# Substitutions in a minibinder against a Lentisphaerota Smr domain-containing protein

A leucine near the end of a helix, ringed by charged side chains, marks the binding site on the target, an Smr domain-containing protein from Lentisphaerota. All structures and binding outcomes described here are computed predictions, not measurements.

Target sequence: MSSKKNKKVMYHYDMELDLHGCNAEDAIVLLDRTILANENSSIMVIHGKGSGILRRAVRDFLKGNRFVRDVHYGEDINIIGADGITVVYTL

Starting 63-residue minibinder: MIDRERYLDIFVEAARKIMGEILEEAAKRGPEVAEEVQRALDRYLRISFRAALRILKELEKLQ

That leucine, target L36, meets V12 from the binder's first helix and L45, R46 and F49 from its second. Each mutant is made from, and compared with, the best design so far, called the incumbent.

## R43→L

Binder R43, in helix 2, has no lasting contact with the target. The model suggests that R43→L hinders recognition. The mutant cannot be placed reliably on the target, and the contacts do not explain why.

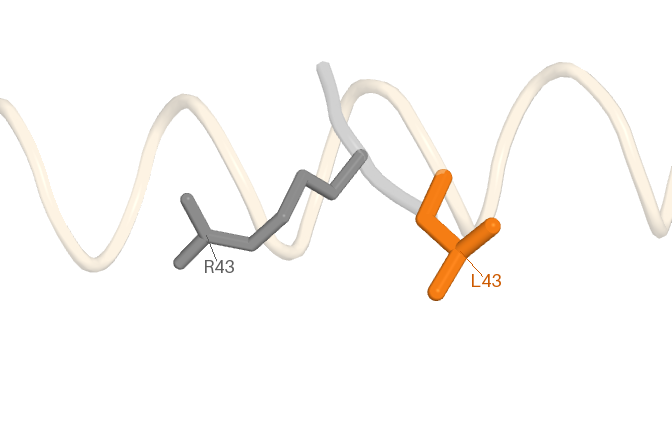
R43→L, with the old side chain gray and the new one orange; target residues, otherwise blue, are too distant to be drawn. Only one of the repeated predictions is pictured each time, with dashes for its possible hydrogen bonds; the text follows the consensus of the predictions, so the two can differ.

## D42→E

Binder D42, in helix 2, lies against target R66 and F67 and forms a salt bridge with R66. The computed verdict on D42→E is detrimental. No dependable binding arrangement emerges. Since the charge is unchanged, the extra methylene is the likely cause.

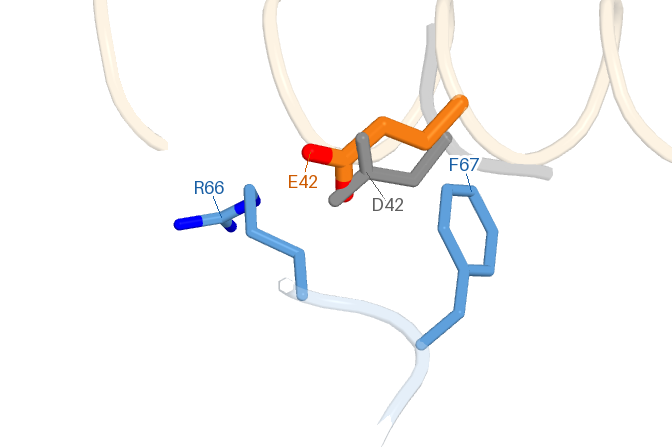
D42→E, overlaid on the earlier design's pose, with target R66 and F67.

## Q38→E

Binder Q38, in helix 2, rests against target R66. The predicted effect of Q38→E is to weaken binding. Although an acid beside arginine looks attractive, the mutant's position is uncertain, suggesting that opposite charge alone is not enough here.

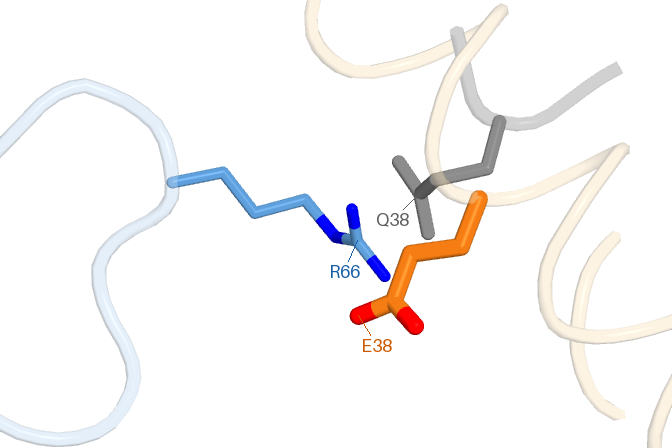
Q38→E with target R66.

## R46→L

Binder R46, in helix 2, hydrogen-bonds to the backbone of target I35, L36 and L91, contacts L36 and F67, and forms a salt bridge with E39. The R46→L mutant is modelled as a worse binder than the incumbent. It has no well-defined placement, plausibly because leucine supplies none of arginine's polar interactions.

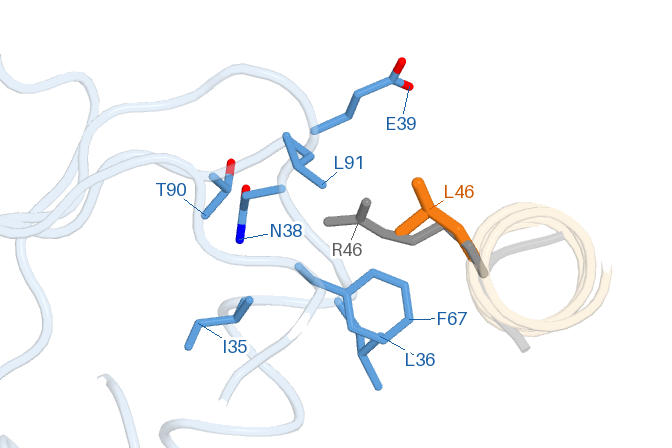
R46→L with target I35, L36, N38, E39, F67, T90 and L91.

## R39→K + R50→H

In helix 2, binder R39 grazes target R66, and binder R50 grazes target E39. Together, R39→K + R50→H are predicted to improve binding greatly, and this mutant replaces the starting design as the incumbent.

Binder K39 remains marginal, whereas H50 hydrogen-bonds to target E39 and the backbone of L36 and fits against A37 and E39. A compact, polar ring seems to suit this spot, where the target helix gives way to a loop. The contacts point to H50, but neither substitution is tested alone, so the gain belongs to the pair.

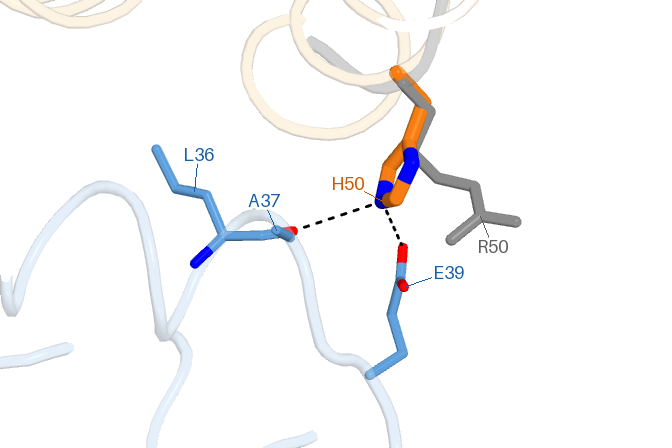
R50→H with target L36, A37 and E39.

## F49→Y

Binder F49, in helix 2, covers target R33, L36 and A37. The model suggests that F49→Y severely hinders recognition. No reliable complex results, perhaps because the added hydroxyl is poorly accommodated in this incumbent's interface.

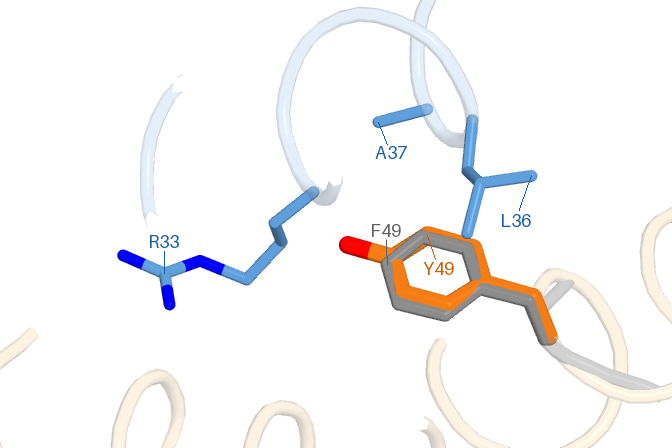
F49→Y with target R33, L36 and A37.

## H50→Q

Binder H50 engages target A37, E39 and the backbone of L36. The predicted verdict on H50→Q is strongly detrimental. Glutamine keeps the backbone hydrogen bond but loses the A37 and E39 contacts, while binder L53 settles against A37. The backbone bond alone therefore seems insufficient without the ring's packing and its hydrogen bond to E39.

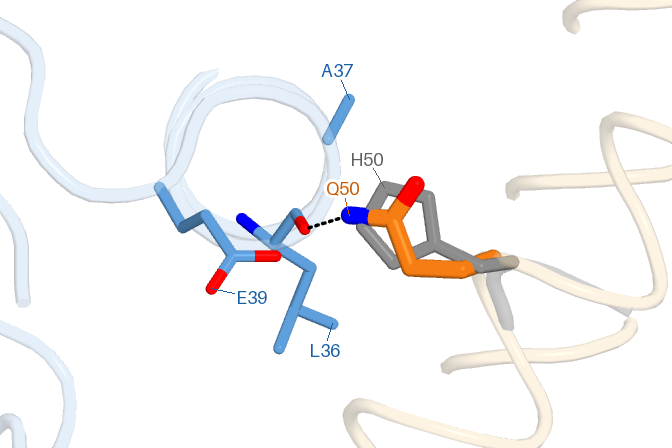
H50→Q with target L36, A37 and E39.

## L53→Y

Binder L53, in helix 2, only brushes target A37 in the incumbent. What L53→Y does to modelled binding is weaken it sharply. The binding arrangement is unresolved; a bulky aromatic ring may fit poorly at this edge of the site.

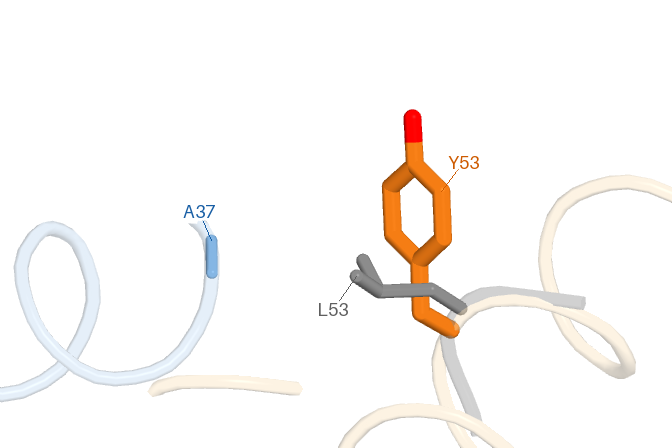
L53→Y with target A37.

## Q38→W

Binder Q38 still leans on target R66. The Q38→W mutant is predicted to be a much worse binder than the incumbent. Its placement is unreliable, as with glutamate, suggesting that a neutral, polar side chain of moderate size suits this position.

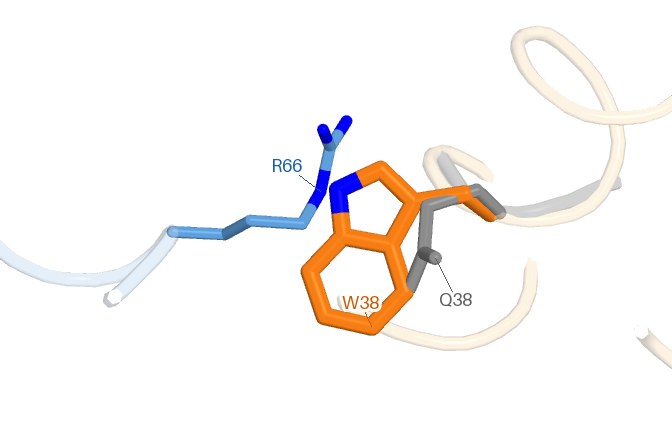
Q38→W, overlaid on the earlier design's pose, with target R66.

## D42→A + F49→L

Binder D42 contacts target R66 and F67, while binder F49 spans target R33, L36 and A37. D42→A + F49→L is expected to impair binding greatly. The model finds no convincing complex. Removing a salt-bridging acid and replacing an aromatic ring could each be costly, but their effects cannot be separated.

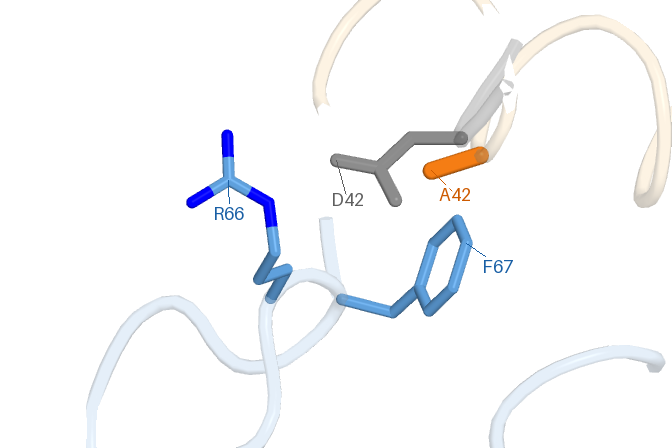
D42→A, overlaid on the earlier design's pose, with target R66 and F67.

## L8→F

Binder L8, in helix 1, makes only glancing contact with target R33. The model suggests that L8→F strongly hinders recognition. The mutant has no settled position on the target, a result that so slight a contact does not explain.

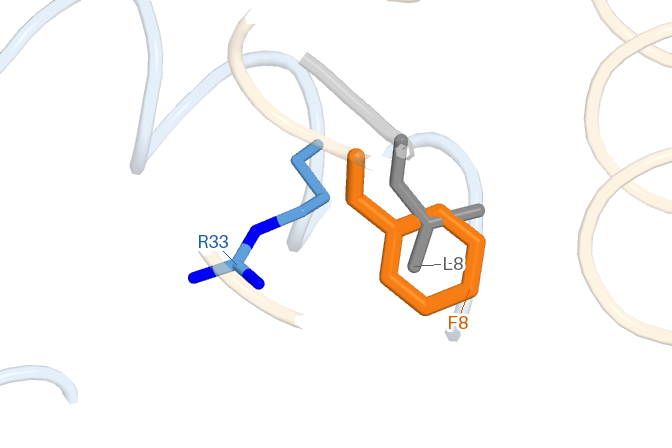
L8→F with target R33.

## L8→D

This substitution puts an acid in place of binder L8, at the fringe of target R33. The computed verdict on L8→D is highly detrimental. No trustworthy arrangement emerges. Aspartate is a poor helix former and may also remove packing that leucine provides within the binder.

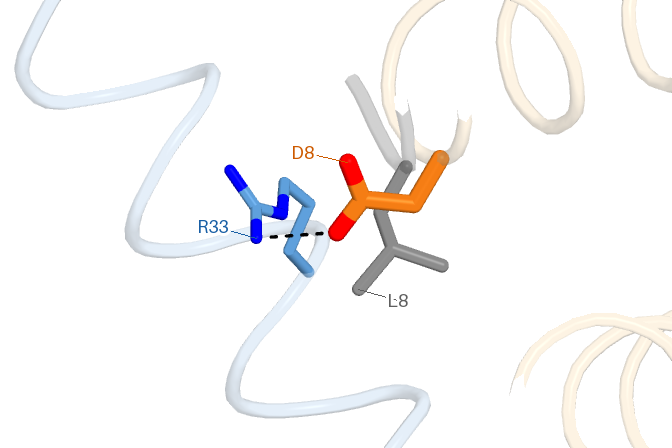
L8→D with target R33.

## E13→R

Binder E13, in helix 1, makes no consistent target contact. The predicted effect of E13→R is to strengthen binding, and the mutant becomes the incumbent.

R13 forms salt bridges with target E25 and D26 and lies against V29. Binder V12 shifts from target L36 to D32 and R33, while binder D9 loses its packing against V29 and its salt bridge with R33. The charge reversal probably helps by presenting a long, positive side chain to an acidic patch previously left unpaired.

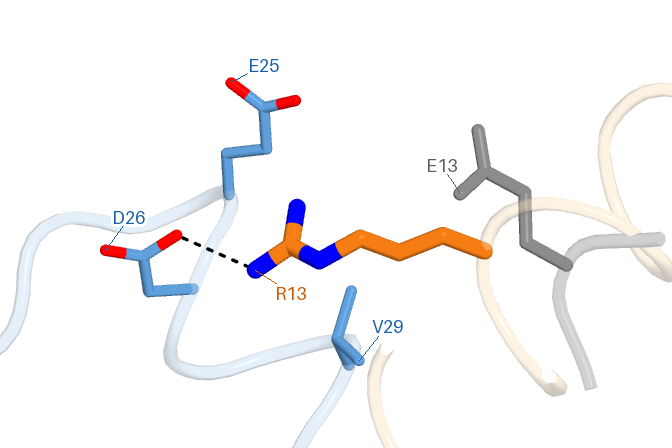
E13→R with target E25, D26 and V29.

## L8→E

Binder L8 still only skims target R33. The L8→E mutant is modelled as a much worse binder than the incumbent, even though E8 forms a salt bridge with R33. With phenylalanine, aspartate and glutamate all disfavored, leucine's shape and hydrophobicity may matter for the binder's own structure.

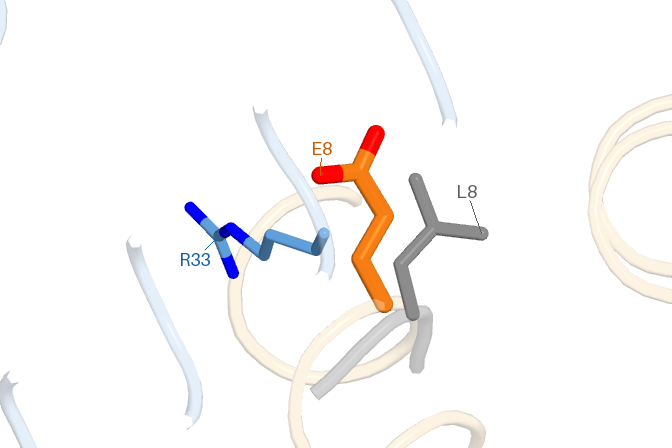
L8→E with target R33.

## D42→E in the R13 background

Binder D42 retains its salt bridge with target R66 and its contact with F67. Here, D42→E is predicted to impair binding. E42 makes the same contacts, and binder D9 regains its salt bridge with target R33, so the contacts do not explain the decline. The shorter acid may give better geometry in both backgrounds.

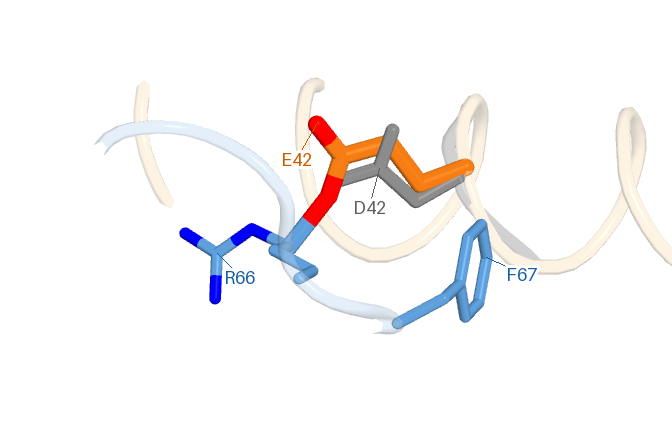
D42→E with target R66 and F67.

## R16→K

Binder R16, in helix 1, forms a salt bridge with target D32. The model suggests that R16→K greatly hinders recognition.

Lysine keeps the bridge, but binder V12 loses its contacts with target D32 and R33, and binder R13 loses its bridge to D26. Helix 2 gains contacts, from L45 to target F67 and from R46 to the backbone of I35 and L36. Arginine's broad guanidinium group may hold helix 1 in a position that lysine cannot maintain.

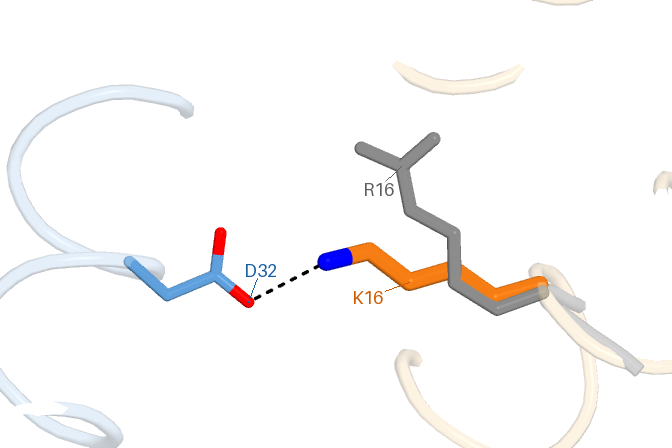
R16→K, with the old binder overlaid on the new pose, beside target D32.

## D9→A

Binder D9, in helix 1, now touches target V29 and R33 only lightly. The modelled verdict on D9→A is strongly detrimental. Alanine keeps those faint contacts, and binder L45 gains contact with target F67, neither of which accounts for the loss. Longer-range attraction between D9 and R33 may contribute.

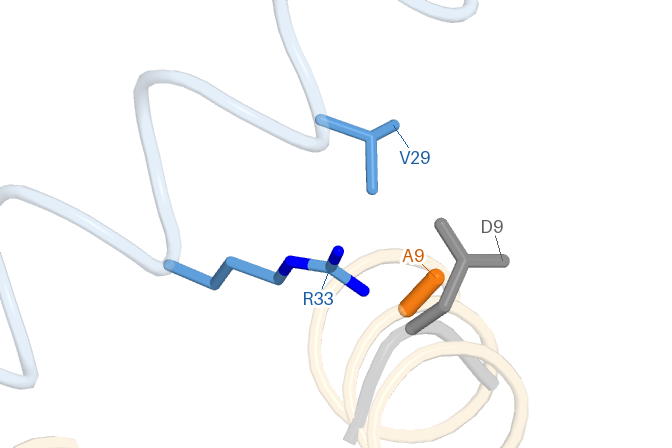
D9→A with target V29 and R33.

## F49→Y in the R13 background

Binder F49 still sits over target R33, L36 and A37. What F49→Y does to predicted binding here is strengthen it, and the mutant becomes the incumbent.

Y49 preserves the ring's packing and adds a hydrogen bond to R33. Binder R46 also regains packing against target L36 and hydrogen bonds to the backbone of I35 and L36. The earlier, strongly disfavored tyrosine mutant differs only in lacking E13→R, so R13 probably adjusts the interface enough for the hydroxyl to find a partner.

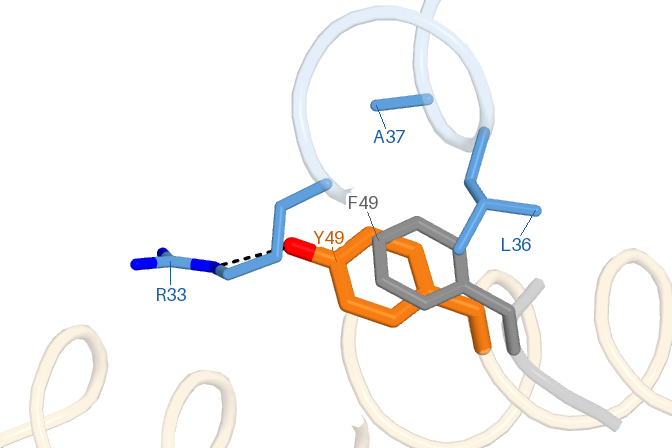
F49→Y with target R33, L36 and A37.

## E13→R + R39→K + F49→Y + R50→H

The best design overall carries these four substitutions. It has a confidently modelled interface and is predicted to bind far better than the starting design.

Final sequence: MIDRERYLDIFVRAARKIMGEILEEAAKRGPEVAEEVQKALDRYLRISYHAALRILKELEKLQ

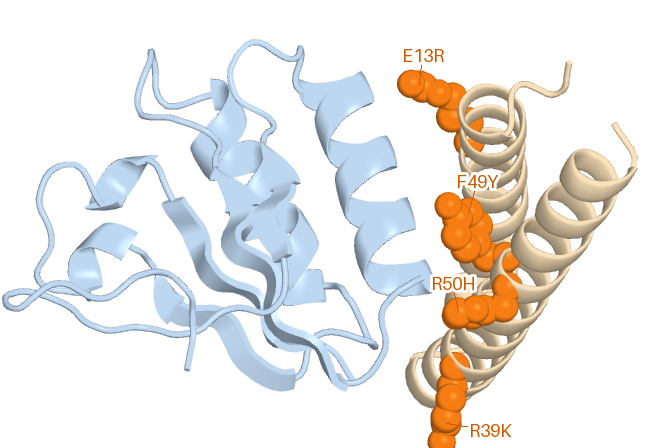
The whole final complex, with the target pale blue, the binder pale orange and the side chains that differ from the start as orange spheres.

## What the predictions favor

On binder helix 1, the predictions favor charges that complement the target helix: arginine at 13 for E25 and D26, arginine at 16 for D32, and glutamate at 5 for R33. Binder V12 adds compact packing against target D32 and R33.

On helix 2, they favor surrounding target L36 with L45, R46 and an aromatic ring at 49, where tyrosine is preferred only with R13 present. Arginine at 46 and histidine at 50 hydrogen-bond to the target backbone near the helix end, and the histidine also bonds to target E39. Aspartate at 42 engages target R66 and F67, with binder E35 and K39 also meeting R66.

The predictions argue against assuming that similar side chains are interchangeable, as with lysine at 16, glutamate at 42 or glutamine at 50. They also disfavor leucine at 46, aromatic bulk at 8, 38 or 53, and acids at 8 or 38, even beside a target arginine. Binder L8, D9 and R43 are best retained despite making little or no direct contact.